# A minibinder for Kojic acid related protein 6

An arginine sits on a loop of Kojic acid related protein 6 from Aspergillus, in a site that also offers valine, tyrosine and proline side chains. This protein is the target of an 86-residue helical minibinder. All structures and binding changes here are computed predictions, not laboratory measurements.

Target sequence: MFSRTIPAAARLFSTTGKPPAGIPVIVCGRTSQIGDVVREELQPEYEVTHLFLSPATAKSEIPALLRQTGSTTSTETDKSPAAIIMGGGYTQTDLQEIRAASQGPDTKPVAWLKVDPAKTPSSIPVGPEYGRAVAKRTKDRLDELVRNGGIDRDEVHFI

Starting binder: SKYLSNAEMDRVVDEFMDEHGGMSEDEGVAVAEELAGMFSEKQVDAMIEKFLRDMGFPNVYEAVKKLPSPEKRFERFKELVREMLR

Computed backbone of the complex, before any changes:
Amino acid sequence: MFSRTIPAAARLFSTTGKPPAGIPVIVCGRTSQIGDVVREELQPEYEVTHLFLSPATAKSEIPALLRQTGSTTSTETDKSPAAIIMGGGYTQTDLQEIRAASQGPDTKPVAWLKVDPAKTPSSIPVGPEYGRAVAKRTKDRLDELVRNGGIDRDEVHFI
Amino acid sequence: SKYLSNAEMDRVVDEFMDEHGGMSEDEGVAVAEELAGMFSEKQVDAMIEKFLRDMGFPNVYEAVKKLPSPEKRFERFKELVREMLR
Repeated sequence: MFSRTIPAAARLFSTTGKPPAGIPVIVCGRTSQIGDVVREELQPEYEVTHLFLSPATAKSEIPALLRQTGSTTSTETDKSPAAIIMGGGYTQTDLQEIRAASQGPDTKPVAWLKVDPAKTPSSIPVGPEYGRAVAKRTKDRLDELVRNGGIDRDEVHFI
Repeated sequence: SKYLSNAEMDRVVDEFMDEHGGMSEDEGVAVAEELAGMFSEKQVDAMIEKFLRDMGFPNVYEAVKKLPSPEKRFERFKELVREMLR
């Protein structure tokens, strides 16, 4: 009488012990009110790890966050961002300066999403409704970039 | 002249924009009124343009620009400052 052993591969596959967090992103805006709407609308797929409210603070802090992606410590709780979202209140010069300051052998490429302020109709109220509209444009493009592998490239995407 | 220079105005408006997002609606409007009290009529219009363009609302500024008087442009600007903080 043969005894069949169950192959080890038939064991139940389990996930790691922890649900996946959203893909980490940085948001550069100008008001916490609009920024908080964007943060909420990007959940659960995207986790806003940093919200900057002025070009000066974004310029001073983002390059260091991106250079830290060269760290290999396995115990690091800070997540390297996959994308930087720059709102309509940030200029081409702001974008170019932050990207140039972030160049180096120790940085991981990130996707740059720049909201084009010329695409904002004057009829949209400038508060929470604007935030929801921008968040939808952002989330749709992030989803596309994740699907097509563009999230891993240092490229600027106007939205 | 008793008004700020254009460079001083730009710096003060930049500070307002940097701080605006942390204000209440009433605080934002009060700061806008305080700044307008320090500016010439031409400088108030320059503040409105700079604020709306640099906050990412150039199309909104184009609509404000068409209003027929400085008083109407500034009243609309205060409404927009409040709306951004709602």

## Around the loop between helices 3 and 4

Binder Phe57 lies in a loop, resting against target Val126 and Tyr130. Is the F57I design predicted to bind worse than the starting binder?

Result: Yes, far worse. No reliable bound arrangement emerges, suggesting that branched isoleucine cannot substitute for the flat aromatic ring.

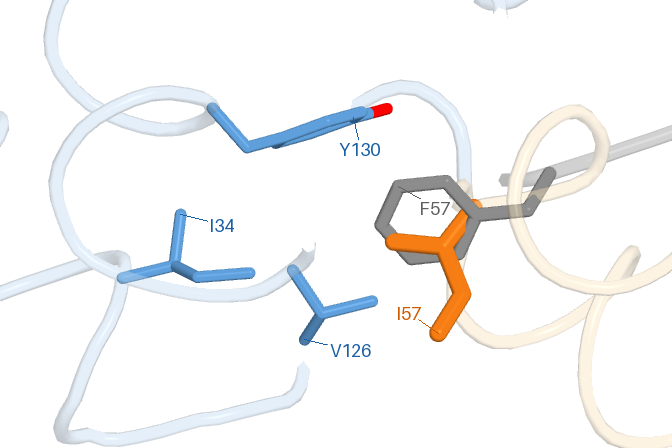
F57I beside target Ile34, Val126 and Tyr130, with the old side chain gray, the new one orange and target residues blue. Only one of the repeated predictions is pictured each time, with dashes for its possible hydrogen bonds; the text follows the consensus of the predictions, so the two can differ.

Binder Ala63, on helix 4, has no lasting target contact. Should I expect A63D to boost binding?

Result: Yes, a boost is predicted, and A63D is carried forward. Aspartate hydrogen-bonds to target Ser122, which alanine's methyl group cannot do, and this probably explains the gain.

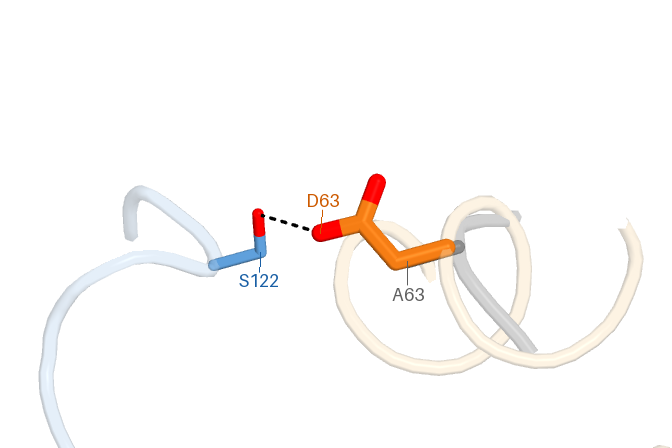
A63D beside target Ser122.

Binder loop residue Gly56 grazes target Gly88, Gly89 and Pro117. Could G56S boost predicted affinity?

Result: No, it likely reduces binding greatly. Serine meets target Gly88 and hydrogen-bonds to Tyr130, but the loop may need glycine's small size or unusual backbone angles.

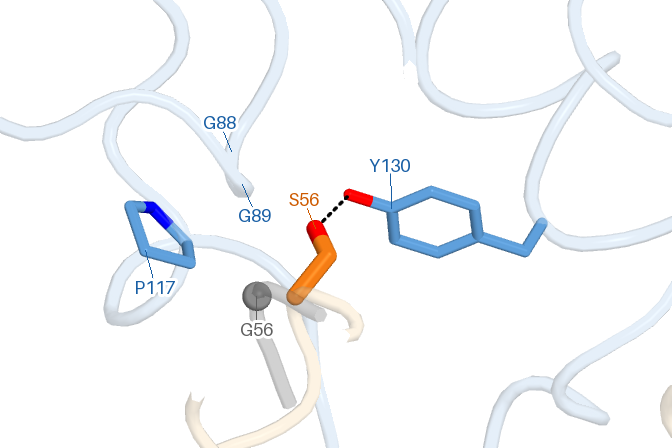
G56S with target Gly88, Gly89, Pro117 and Tyr130.

## The C-terminal end and the central contacts

Binder Glu83, on helix 5, skims the target from Pro125 to Pro128. Is the E83Q design predicted to bind worse than the running best?

Result: No, it is about equivalent, and glutamate stays. Glutamine makes the same light contacts, so the charge seems unimportant.

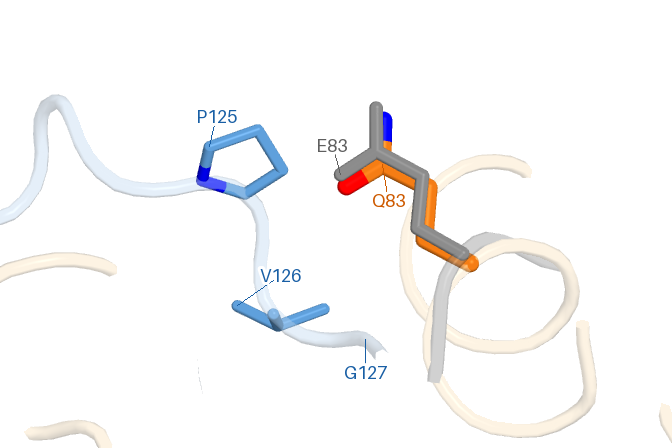
E83Q beside target Pro125, Val126 and Gly127.

Binder Gly56 still sits lightly against target Gly88, Gly89 and Pro117. Should I expect G56I to boost binding?

Result: No, expect a steep decline. The binder cannot be placed with confidence. As with serine, the loop apparently cannot accommodate a side chain here.

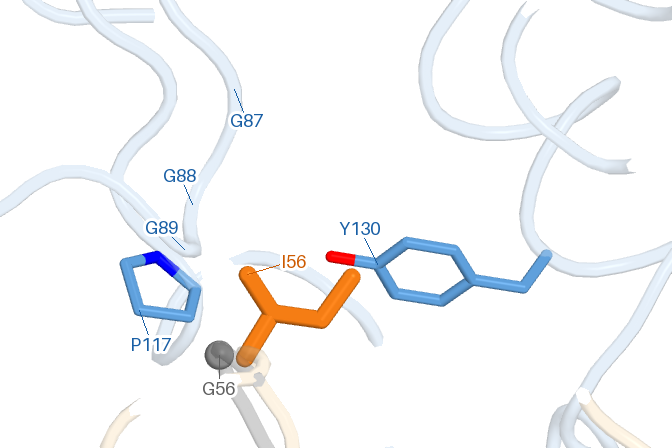
G56I with target Gly87, Gly88, Gly89, Pro117 and Tyr130.

The binder's terminal Arg86 brushes target Pro128. Could R86K raise predicted affinity?

Result: No, binding likely stays level, and arginine remains. Lysine rests on Pro128, binder Glu83 meets target Gly127, and the backbone of binder Leu85 hydrogen-bonds to target Gln33, all without evident benefit.

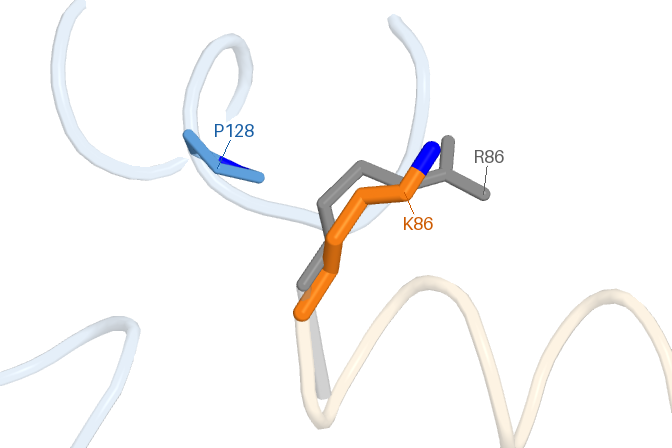
R86K beside target Pro128.

Binder Glu83 only skirts target Pro125 through Pro128. Is the E83Y design modelled as a weaker binder than the running best?

Result: Yes, much weaker. Tyrosine lies against target Pro125, Val126 and Gly127 and hydrogen-bonds to Glu129. These contacts do not explain the loss, though the bulky ring may disturb the surrounding fit.

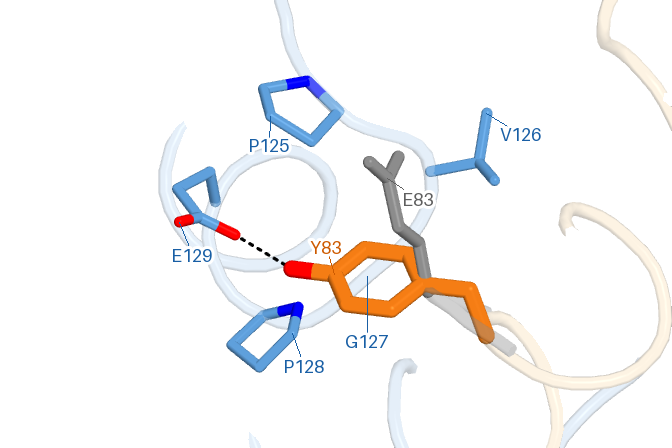
E83Y along target Pro125 through Glu129.

Binder Asp63 hydrogen-bonds to target Ser122. Should I expect D63G to boost binding?

Result: No, expect a decline. That bond disappears, as does binder Val60's packing against Ser122. New backbone hydrogen bonds from binder Met17 and Leu85 to target Arg30 and Gln33, respectively, apparently fail to compensate. Glycine may also loosen helix 4.

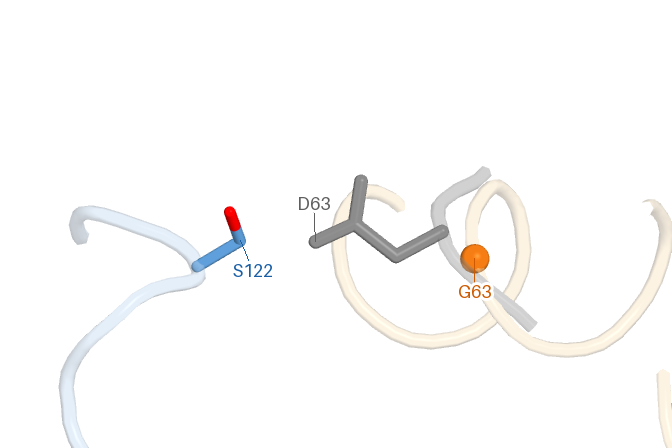
D63G beside target Ser122.

## Helix 1 and the target's arginine

Binder Asp18, on helix 1, forms a salt bridge with target Arg30. Could D18P boost predicted affinity?

Result: No, binding likely stays level, and aspartate is retained. Proline makes no stable contact, while the backbones of binder Asp54 and Leu85 gain hydrogen bonds to target Arg30 and Gln33, respectively. Leu85 also leans on Gln33. The salt bridge appears dispensable or readily offset.

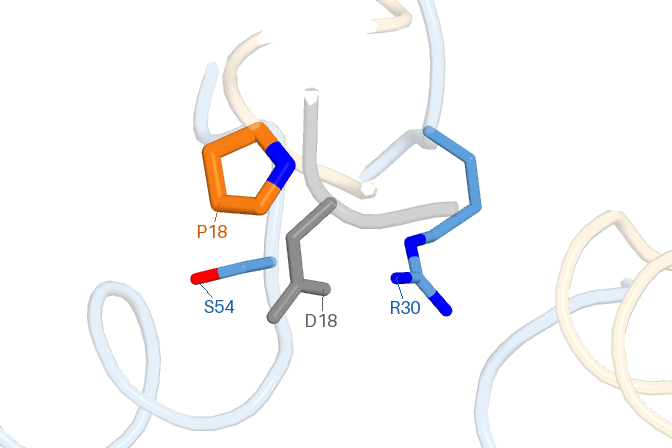
D18P with target Arg30 and Ser54.

Binder Asp18 therefore still pairs with target Arg30. Is the D18W design predicted to bind worse than the running best?

Result: Yes, it is worse. Tryptophan rests on target Ser54, and binder Asp54 gains a backbone hydrogen bond to Arg30, but binder Asn59 loses its bond to target Ala118's backbone. Since proline also removes the salt bridge, bulk shifting the binder is the likelier cause.

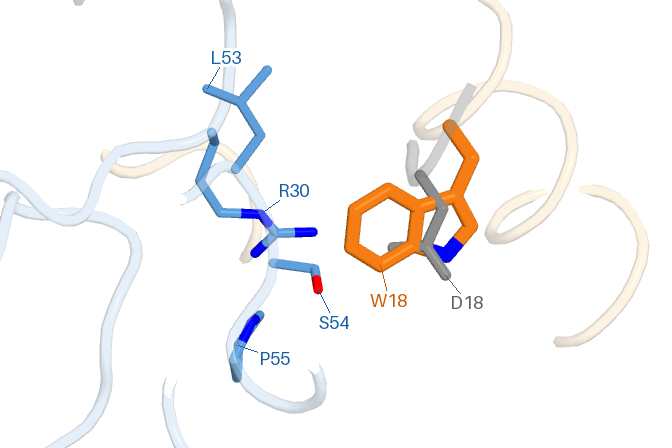
D18W with target Arg30, Leu53, Ser54 and Pro55.

## Behind the interface

Binder Asp45, on helix 3, makes no consistent target contact. Should I expect D45E to boost binding?

Result: Yes, a boost is predicted, and D45E joins A63D in the running best. Glutamate also stays clear of the target, although binder Leu85 gains a backbone hydrogen bond to target Gln33. The effect seems indirect, perhaps reflecting glutamate's greater preference for helices.

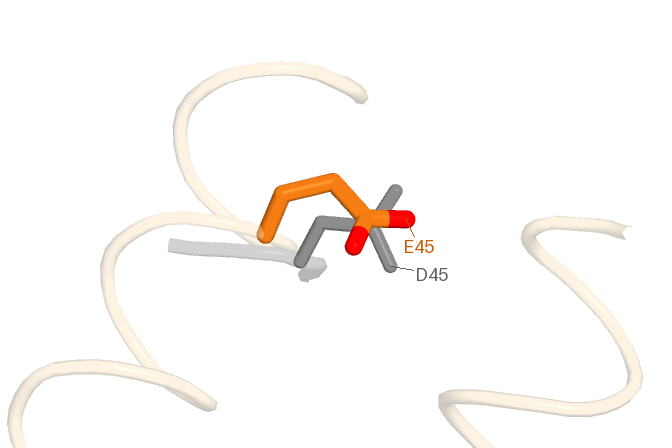
D45E, with no target residue near enough to draw.

Binder loop residue Phe39 likewise lacks a steady partner on the target. Could F39M raise predicted affinity?

Result: No, binding likely stays level, and the replacement is dropped. Methionine finds no target partner either and may simply fill the same hydrophobic role.

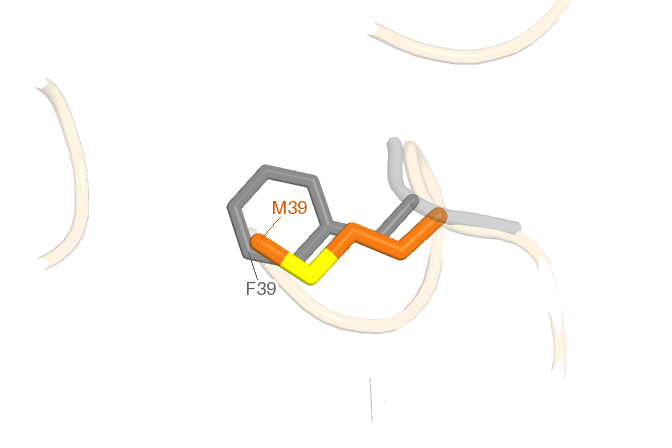
F39M, with no target residue in drawing range.

## Around the target's Gln33

Binder Arg86 now grazes target Gln33 and Pro128. Is the R86N design predicted to bind worse than the running best?

Result: Yes, it is worse. Asparagine keeps both faint contacts, so they offer no explanation. Given that lysine is tolerated, length or positive charge may matter.

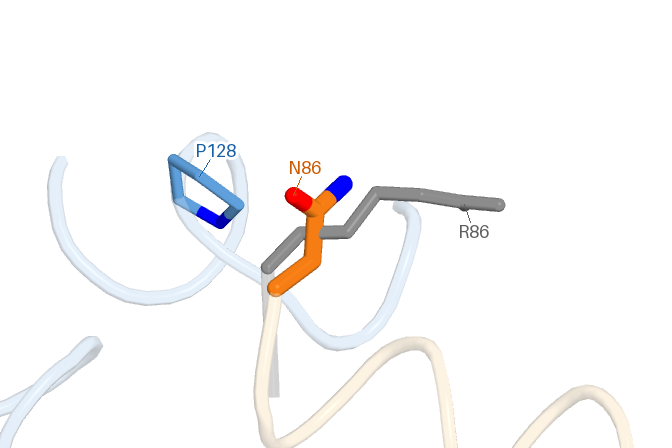
R86N beside target Pro128.

Binder Leu85, on helix 5, hydrogen-bonds through its backbone to target Gln33. Should I expect L85Q to boost binding?

Result: No, expect a large decline. The backbone bond survives, which points to the side chain: nonpolar leucine may seat the helix end better than polar glutamine.

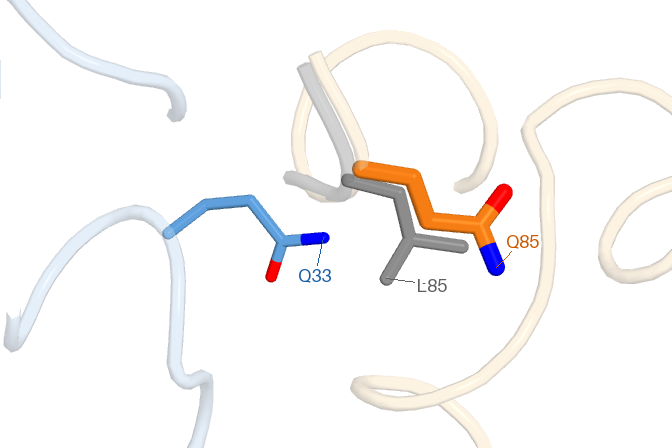
L85Q beside target Gln33.

Binder loop residue Met23 just reaches target Gln33. Could M23Q boost predicted affinity?

Result: No, it likely reduces binding. A new backbone hydrogen bond to Gln33 leaves the decline unexplained, though methionine may help hold the binder's loop in shape.

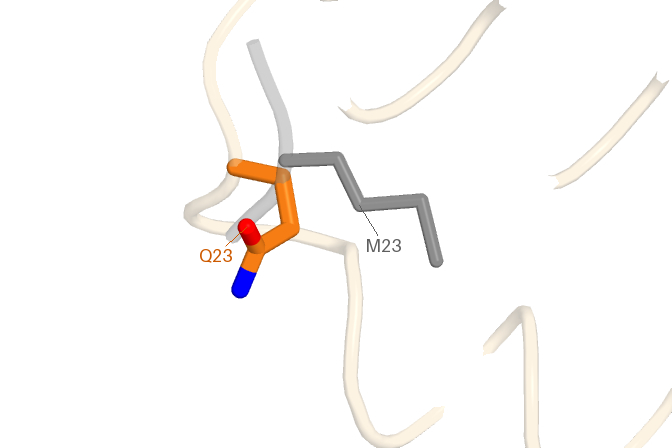
M23Q, shown without target residues.

## The end of helix 1 and its loop

Binder His20, on helix 1, lightly touches target Thr31. Is the H20I design predicted to bind worse than the running best?

Result: No, it is better, and H20I is kept. Isoleucine only brushes target Arg30 and Thr31, but binder Gly21 gains backbone-to-backbone hydrogen bonds with target Arg30 and Ser32. Binder Met23's backbone also bonds to target Gln33, while binder Glu83 loses its packing against target Val126. Isoleucine probably helps by positioning the neighboring loop.

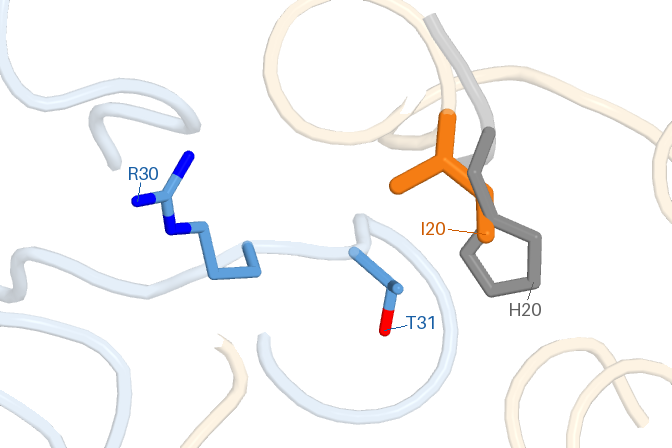
H20I beside target Arg30 and Thr31.

Binder loop residue Gly21 now pairs its backbone with those of target Arg30 and Ser32. Should I expect G21R to boost binding?

Result: No, expect a sharp decline. The new arginine rests on target Leu53 and hydrogen-bonds to its backbone, but brings positive charge near Arg30. The backbone pairing vanishes, along with the links from binder Asp18, Met23 and Leu85 to target Arg30, Gln33 and Thr31, respectively. Repulsion and crowding probably outweigh new hydrogen bonds from binder Asp54 and Glu83 to target Arg30 and Val126.

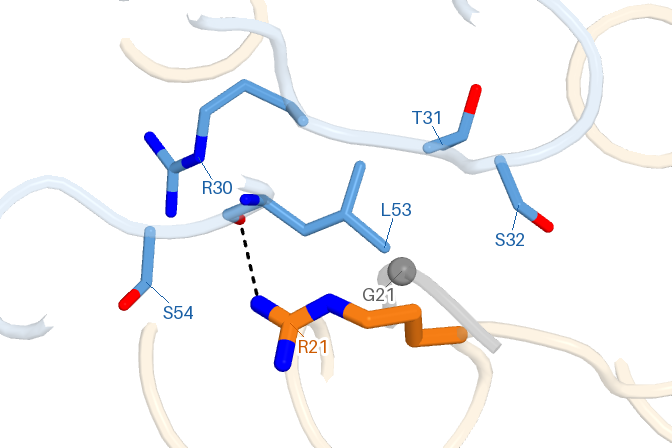
G21R with target Arg30, Thr31, Ser32, Leu53 and Ser54.

In the running best, binder Asp18 retains its salt bridge to target Arg30. Could D18S raise predicted affinity?

Result: No, binding likely stays level, and aspartate remains. Serine only grazes target Arg30 and Ser54, again suggesting that the salt bridge adds little.

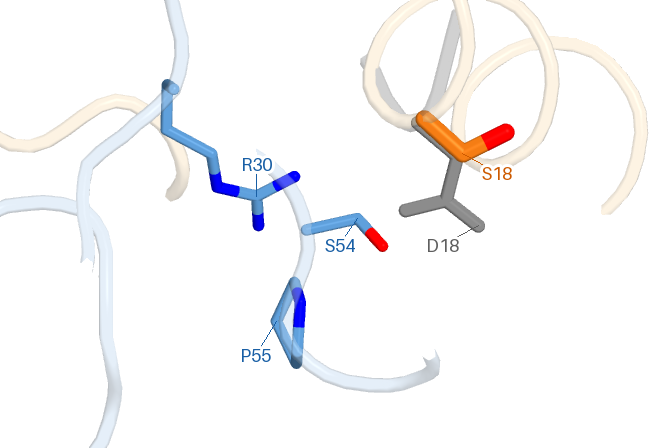
D18S with target Arg30, Ser54 and Pro55.

## The whole interface

The best design is H20I+D45E+A63D. It is predicted to bind far better than the starting binder, through a confidently modelled interface.

Final binder: SKYLSNAEMDRVVDEFMDEIGGMSEDEGVAVAEELAGMFSEKQVEAMIEKFLRDMGFPNVYEDVKKLPSPEKRFERFKELVREMLR

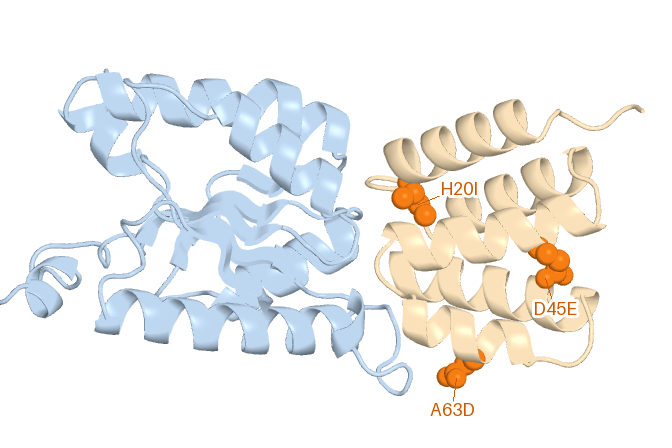
The final complex, with the target pale blue, the binder pale orange and the side chains of H20I+D45E+A63D as orange spheres.

The predictions favor a hydrophobic center, with binder Phe57's aromatic ring against target Val126 and Tyr130. Binder Leu80 and Met84 also cover Val126, while binder Met55 and Pro58 meet target Arg30 and Pro117, and binder Asn59 bonds to the backbone of target Ala118 and Thr120, although these five positions are untested.

Around that center, the favored binder has glycine at 21 and 56, aspartate at 63 for target Ser122, and leucine at 85 against target Thr31 and Gln33. Binder Ile20, Met23 and Glu45 seem to help indirectly, and position 86 prefers a long, positive side chain.

The predictions argue against large aromatics at binder positions 18 and 83, glutamine at 23 or 85, and side chains on either loop glycine, even where such replacements add contacts.